Q: The target is an SRPBCC family protein from Pseudomonadota: MNKSAYACLSLLCLPLLSFAHGPTPQKAKESITINAPVAKVWDTVKQFSDIAHWHPDVKQSTGDGKHESGGTRTLTLQNGGQLVEELDFYSDKDHEYSYRLKTENAQAFPVSSYSITVQVLAGDTANNSTVLMKSRFYRGDTSNTPPANLTDEAAVNAMVSFFKNGLTGLKGTVEK

The starting binder is an antibody Fv: VH: QITLKESGPTLVKPTQTLTLTCTVSGFSLTDFEVHWIRQPPGKALEWLGVIYTNGVTNYNAAFMSRLTITKDNSKNQVVLTMNNMDPVDTATYYCARTLLALFEFHYWGQGTLVTVSS VL: DIQMTQSPSSLSASVGDRVTITCKASQDIDIDLAWYQQKPGKAPKLLIYDASKRHTGVPDRFSGSGYGTDFTFTISSLQPEDIATYFCQQYDGLPYTFGQGTKLEIK

Folding the sequences together gives this model.
């Protein structure tokens, strides 16, 4: 806002003002059809601490085993970085849970303040299911001028890739 | 229990600066962002802005030129400052927090009515 | 900004009636919509999120549906304690915006 000295042309001023603010929330949403009944898919997904069993980007996962608000897990990603996550909501009845990032680790994953919801939904028949992963998040560097590896685009690409790889791995695991 | 409570003046004269404090309990300001939202009498709610866990802010462009949100994590306080108040700014002011990280507001303060008049 | 337009602005109904309120977004917001109940002098109370999901503890008579731009909120059998103003909120993008509200009264 202090940069009005070079009276920009009307076409140039609007974009500069738009970019002078803090980060815009980003979202990602991915789904996959899995050829298995909801109960079978949920039996795998419902184990919050066991994500490394089906998600190829997760090298290790440990947790407290609590399937309720406040339950925690620690992921070690294939790049060696760690993320700590905490459940906000868990419903065995609805085949759904949501969790958030406890401590930012932009080196491990270029996303900050994320939440993730996982749902297992009935598919077209009793023998298939749709698994949905969705998130809201901010880029890893929340300053107005993030470096190239911590931009909005970098965060969206990382979350989308994480969801797609996980859903594909889950499909392969459950359909065996 | 999660609570938020707004405090500050209930009467402000035109052109004066409003300062409101949101005191939070039951959660840490290092874990959750806090939003300010106002409601003019009989009208729709208006989102004013947010302060994120790391202290970065985002403001509604309609208020950006006169709005500042700050916080003190150790005091559990979030402070709204709005310059150059006008009678049209008469509203109930709320601070609020999301339930899930999906930006829907479950936890609201009780609200404080701020009247702007001479 | 994403504009949220509610209808009707006010509604009178009898206990036991089915009540329907609509909310229209000026652009596609997918399912990123919440419904709130606000009683006089009180802060809003979250009822529905993601267009159709009841928040924990919300009675079954409250429901929501919709996708994209057109959303519906329904009270299946109106109760006396449901007298309030109801409004939607989009959270697809900043600034978050709210419908102007529907004031619900008993006949």
């Amino acid at each position: 806002m202090n940069k009005s000295a070079y009276a920009c042309l009307s076409l140039l001023c609007l974009p500069l003002l738009s970019f002078a603010h803090g980060p815009t929330p980003q979202k990602a949403k991915e789904s996959i059809t899995i050829n298995a009944p909801v109960a079978k898919v949920w039996d795998t997904v419902k184990q919050f601490s066991d994500i490394a069993h089906w998600h190829p980007d997760v090298k290790q996962s440990t947790g407290d085993g609590k399937h309720e608000s406040g339950g925690t897990r620690t992921l070690t990603l294939q790049n060696g970085g760690q993320l700590v996550e905490e459940l906000d909501f868990y419903s065995d009845k609805d085949h759904e849970y949501s969790y958030r990032l406890k401590t930012e680790n932009a080196q491990a994953f270029p996303v900050s303040s994320y939440s993730i919801t996982v749902q297992v939904l009935a598919g077209d028949t009793a023998n298939n299911s749709t698994v949905l992963m969705k998130s809201r998040f901010y880029r890893g560097d929340t300053s107005n001028t993030p470096p190239a590896n911590l931009t909005d685009e970098a965060a969206v690409n990382a979350m989308v890739s994480f969801f797609k790889n996980g859903l594909t791995g889950l499909k392969g695991t459950v359909e065996k | 229990q999660i609570t938020l409570k707004e405090s500050g003046p209930t009467l402000v004269k035109p052109t004066q600066t409003l300062t409101l404090t949101c005191t939070v309990s039951g959660f840490s300001l290092t874990d959750f962002e806090v939003h300010w939202i106002r409601q003019p009498p009989g009208k729709a709610l208006e989102w004013l802005g947010v302060i994120y866990t790391n202290g970065v802010t985002n403001y509604n462009a309609a208020f950006m030129s006169r709005l500042t949100i700050t916080k003190d994590n150790s005091k559990n306080q979030v402070v709204l400052t709005m310059n150059n108040m006008d009678p049209v700014d008469t509203a109930t002011y709320y601070c609020a927090r999301t339930l899930l990280a999906l930006f829907e507001f479950h936890y609201w303060g009780q609200g404080t009515l701020v009247t702007v008049s001479s | 900004d994403i504009q949220m337009t509610q209808s009707p602005s006010s509604l009178s109904a009898s206990v036991g009636d089915r009540v329907t309120i609509t909310c229209k977004a000026s652009q596609d917001i997918d399912i990123d919509l919440a419904w709130y109940q606000q009683k006089p002098g009180k802060a809003p109370k979250l009822l529905i999120y993601d267009a159709s999901k009841r928040h924990t503890g919300v009675p079954d008579r409250f429901s929501g549906s919709g996708y994209g731009t057109d959303f519906t909120f329904t009270i299946s059998s109106l109760q006396p304690e449901d007298i309030a103003t109801y409004f939607c909120q989009q959270y697809d993008g900043l600034p978050y915006t709210f419908g102007q509200g529907t004031k619900l009264e008993i006949k």

How does it sit?

A: Binder residues carry HC (heavy chain) or LC (light chain), numbered sequentially along each chain; unprefixed residues are the target's. HC CDR3 lies against strands bearing S115, R136 and Y138, while HC CDR2 meets the loops around P23 and T142. LC aspartates pair with K27, K29, K134 and R136. All structures and effects on binding are inferred from computer predictions, not measured.

Q: In the opening round, does HC F103G cost us binding? That CDR3 phenylalanine rests against P25, R136 and Y138.

A: No, predicted binding holds, and the start remains our reference, the best design so far. Glycine makes no lasting contact, but gains elsewhere, including a hydrogen bond from LC Y49 to E96, may compensate.

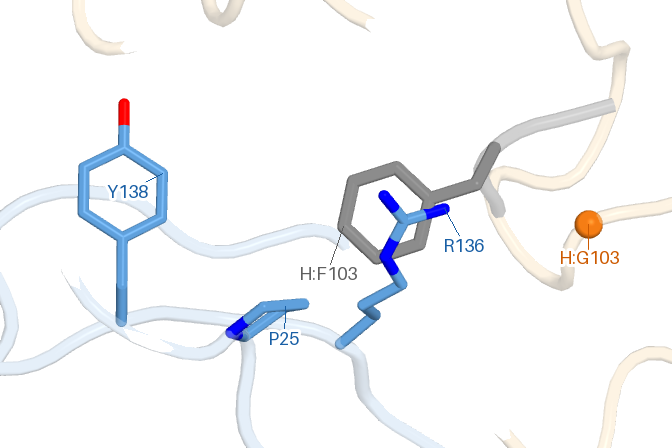
HC F103G beside P25, R136 and Y138, with the old side chain gray, the new orange and target residues blue. In every panel, a dashed line is a polar contact in that particular model; the text counts only contacts that most of the models share.

Q: HC A101 hydrogen-bonds to S115 through its backbone. Is the effect of HC A101T on affinity positive, negative or null?

A: Null, as modelled, so alanine stays. Threonine leans on R136 but loses the S115 bond, possibly an even trade.

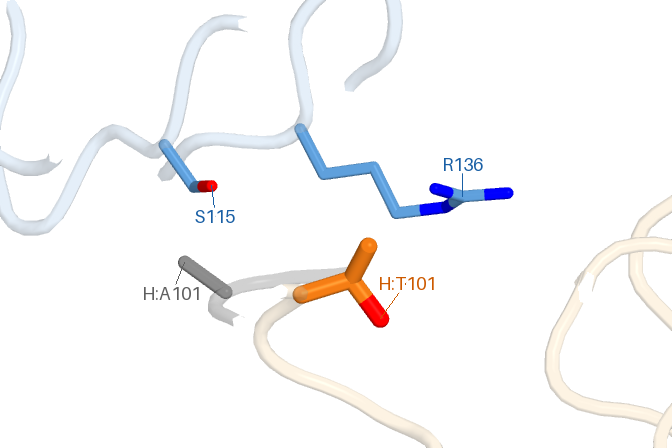
HC A101T with S115 and R136.

Q: LC D32, in CDR1, forms salt bridges with K27 and R136. Is LC D32S expected to enhance or reduce affinity?

A: Neither is expected, and the reference stands. Serine hydrogen-bonds to R136, which may make up for the lost bridges.

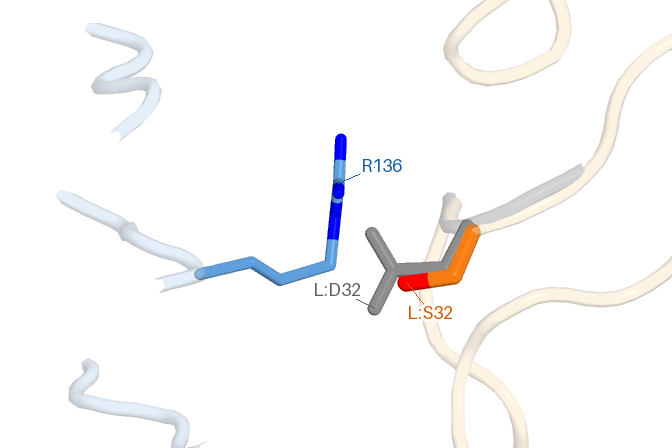
LC D32S beside R136, with the old binder overlaid on the new pose.

Q: LC D50, in CDR2, pairs with K134. Is binding preserved in the LC D50Y variant?

A: Yes, essentially preserved in the prediction, though not carried forward. Tyrosine touches F89 and hydrogen-bonds to S115, while LC D30 picks up K134, perhaps covering for the missing charge.

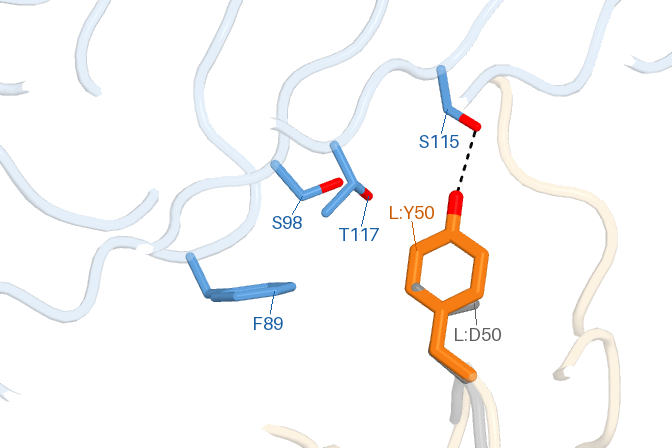
LC D50Y with F89, S98, S115 and T117, the old binder overlaid on the new pose.

Q: Does HC F103S, replacing the ring against P25, R136 and Y138, cost us anything?

A: No, it gains a great deal of predicted binding and becomes the reference. Serine has no stable contact itself, but the pose shifts: HC L100 reaches S98, and HC L102 meets P25 and bonds to R136 through its backbone. Losing the ring may let the loop settle differently, though the contacts don't explain why glycine brings no similar gain.

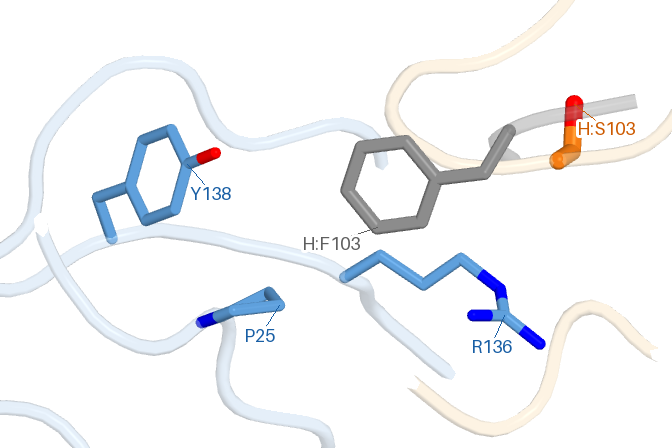
HC F103S with P25, R136 and Y138.

Q: HC L100 now lies against S98 and S115. Is the effect of HC L100K positive, negative or null?

A: Negative, by prediction, so leucine stays. The pose moves, and lysine only grazes D88, S98 and R100. Lost nonpolar packing is a likely cause, and a positive charge near R100 may add to it.

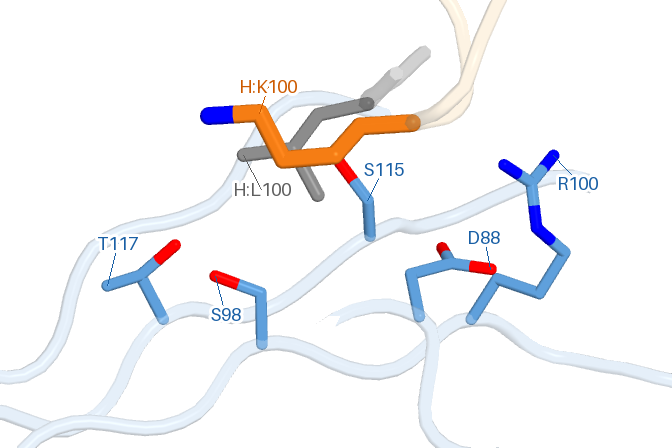
HC L100K among D88, S98, R100 and S115.

Q: Is LC D32A, at the aspartate bridging K27 and R136, expected to enhance or reduce affinity?

A: It is expected to reduce it, and is dropped. Alanine scarcely reaches R136, and HC A101 loses its S115 bond. Since serine is tolerated, R136 may need a polar partner here, although that round uses an earlier reference.

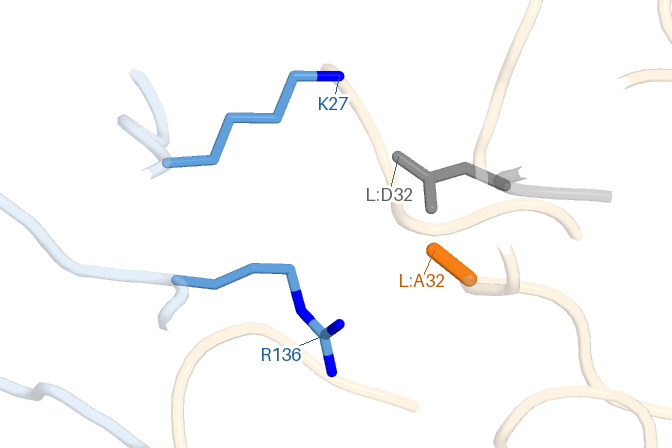
LC D32A with K27 and R136.

Q: HC Y52, in CDR2, presses against Y138 and hydrogen-bonds to it. Is binding preserved with HC Y52Q?

A: Preserved and greatly improved in the model, making this the reference. Glutamine still touches Y138, whose hydrogen bond passes to HC E33. HC D31 gains a salt bridge with R100, while HC L102 leaves P25. The slimmer side chain plausibly makes room for those polar pairings.

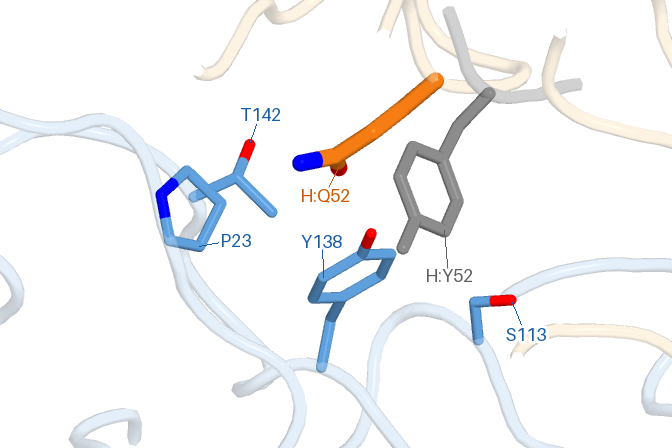
HC Y52Q with P23, S113, Y138 and T142.

Q: HC A101 now touches R100 besides bonding to S115. Does HC A101L cost us binding?

A: No, computed binding improves, and the substitution joins the reference. In a shifted pose, leucine keeps the backbone bond and nestles among S113, Y114, R136 and Y138, probably filling space that alanine and threonine cannot. Hydrogen bonds form from HC N58 to Y138 and HC Y59 to H21, while those from HC E33 to Y138 and HC N54 to T142 disappear.

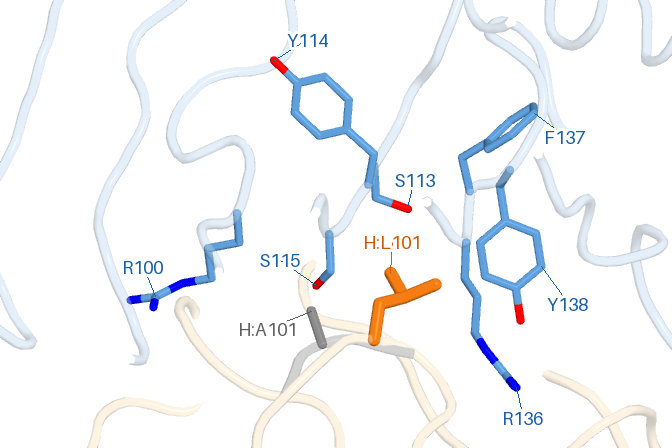
HC A101L among S113, Y114, S115, R136 and Y138.

Q: HC F32, in CDR1, sits against D88 and R100. Is HC F32Y positive, negative or null for affinity?

A: The predicted effect is null, so phenylalanine remains. Tyrosine keeps that packing and hydrogen-bonds to D88, but HC D31 loses its salt bridge with R100, perhaps cancelling the benefit.

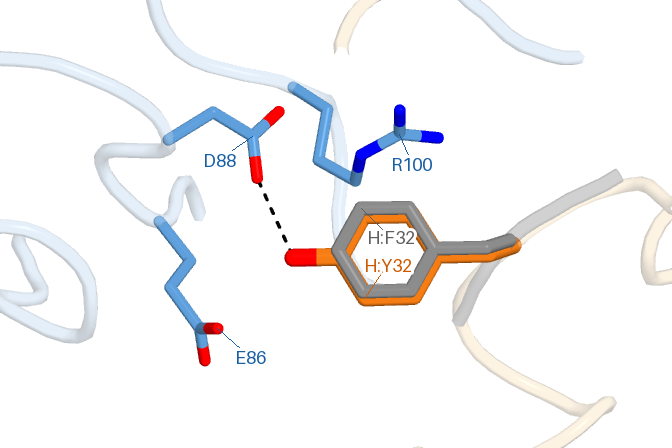
HC F32Y with E86, D88 and R100.

Q: HC Y59, in CDR2, bonds to H21 backbone to backbone. Should we expect HC Y59E to enhance or reduce affinity?

A: It is expected to do neither, leaving the reference unchanged. Glutamate makes the same bond, which presumably depends little on the side chain.

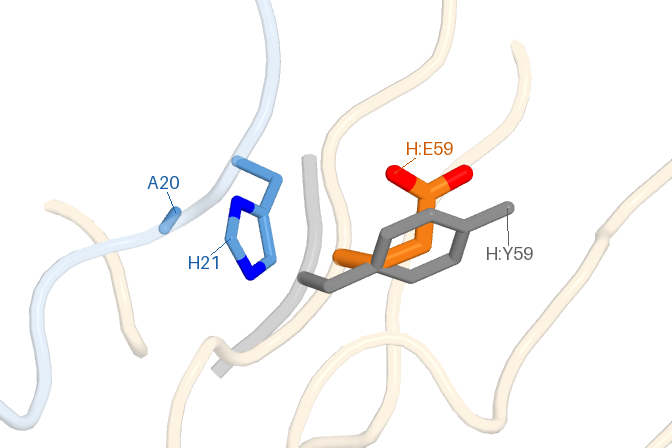
HC Y59E with A20 and H21.

Q: HC N58 rests on Y138 and hydrogen-bonds to both it and the P23 backbone. Is binding preserved with HC N58M?

A: No, predicted binding is reduced, so asparagine is kept. Methionine touches G22 and Y138 but makes neither bond, and HC V56 comes away from P23, Y138 and T142. HC E33 regains its Y138 bond, apparently too little to compensate.

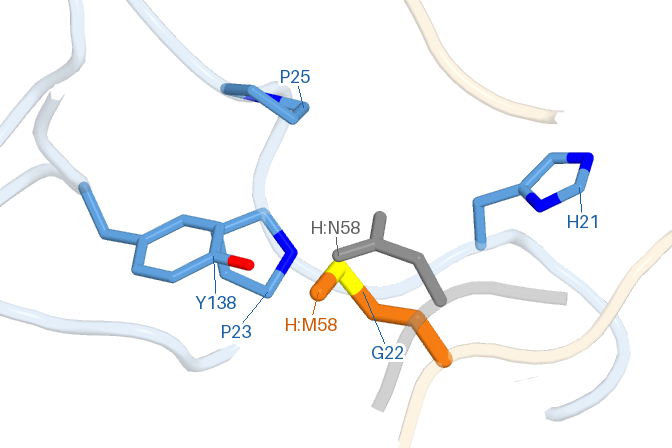
HC N58M with G22, P23 and Y138.

Q: LC D92, in CDR3, holds K27 by a salt bridge and a backbone hydrogen bond. Does LC D92S cost us anything?

A: No cost is predicted, nor any gain, so the reference stands. Serine keeps the backbone bond and replaces the bridge with a hydrogen bond, which seems sufficient.

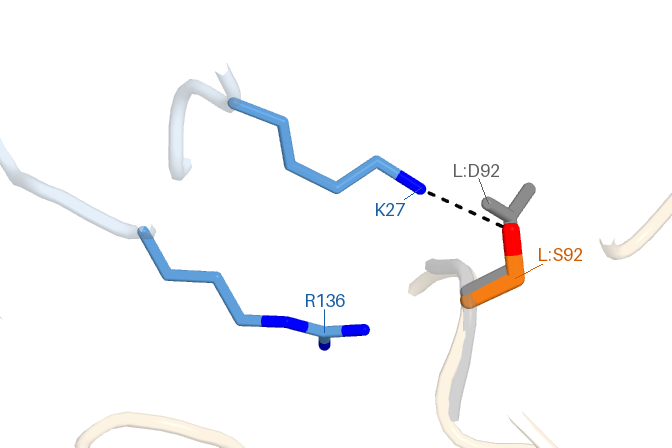
LC D92S with K27 and R136.

Q: Is LC D92G, removing that K27-pairing side chain entirely, positive, negative or null?

A: Null in the model, and aspartate stays. Only the backbone bond to K27 survives, suggesting that this salt bridge adds little.

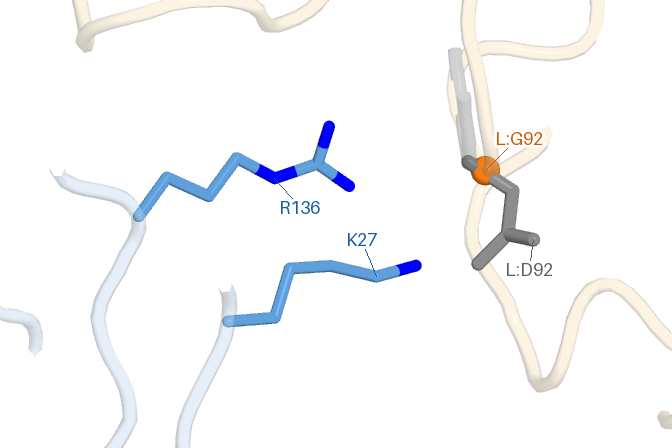
LC D92G with K27 and R136.

Q: Which design is best overall?

A: The one carrying HC Y52Q, HC A101L and HC F103S, predicted to bind far better than the start, with a confidently modelled interface: VH: QITLKESGPTLVKPTQTLTLTCTVSGFSLTDFEVHWIRQPPGKALEWLGVIQTNGVTNYNAAFMSRLTITKDNSKNQVVLTMNNMDPVDTATYYCARTLLLLSEFHYWGQGTLVTVSS VL: DIQMTQSPSSLSASVGDRVTITCKASQDIDIDLAWYQQKPGKAPKLLIYDASKRHTGVPDRFSGSGYGTDFTFTISSLQPEDIATYFCQQYDGLPYTFGQGTKLEIK

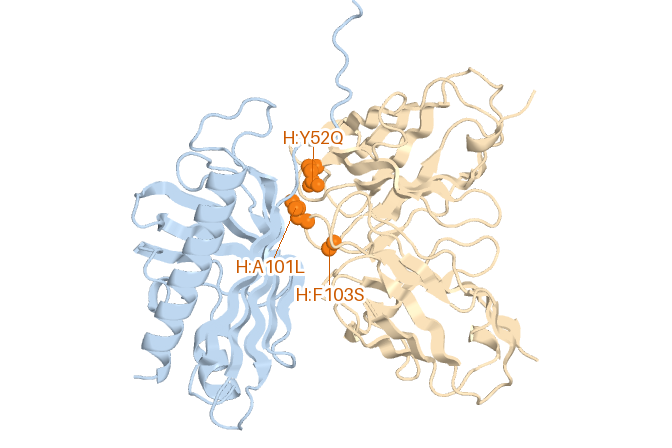
The whole complex, target pale blue and binder pale orange, with side chains that differ from the start as orange spheres.

Q: What does this target want from a binder?

A: The predictions favor leucines across its strands: HC L100 on S98 and S115, HC L101 among S113, Y114, R136 and Y138, and HC L102 on P25 and Y138. Beside them, HC position 103 does better with serine than with phenylalanine or glycine. Around Y138 they favor the amides HC Q52 and HC N58, and facing R136, a polar side chain such as LC D32.

Other acidic residues complement the target's basic surface, though the charges of LC D50 and LC D92 each appear dispensable, and positions bonding through their backbone, like HC Y59, can tolerate change. The predictions argue against lysine at HC position 100, methionine at HC position 58 and alanine at LC position 32.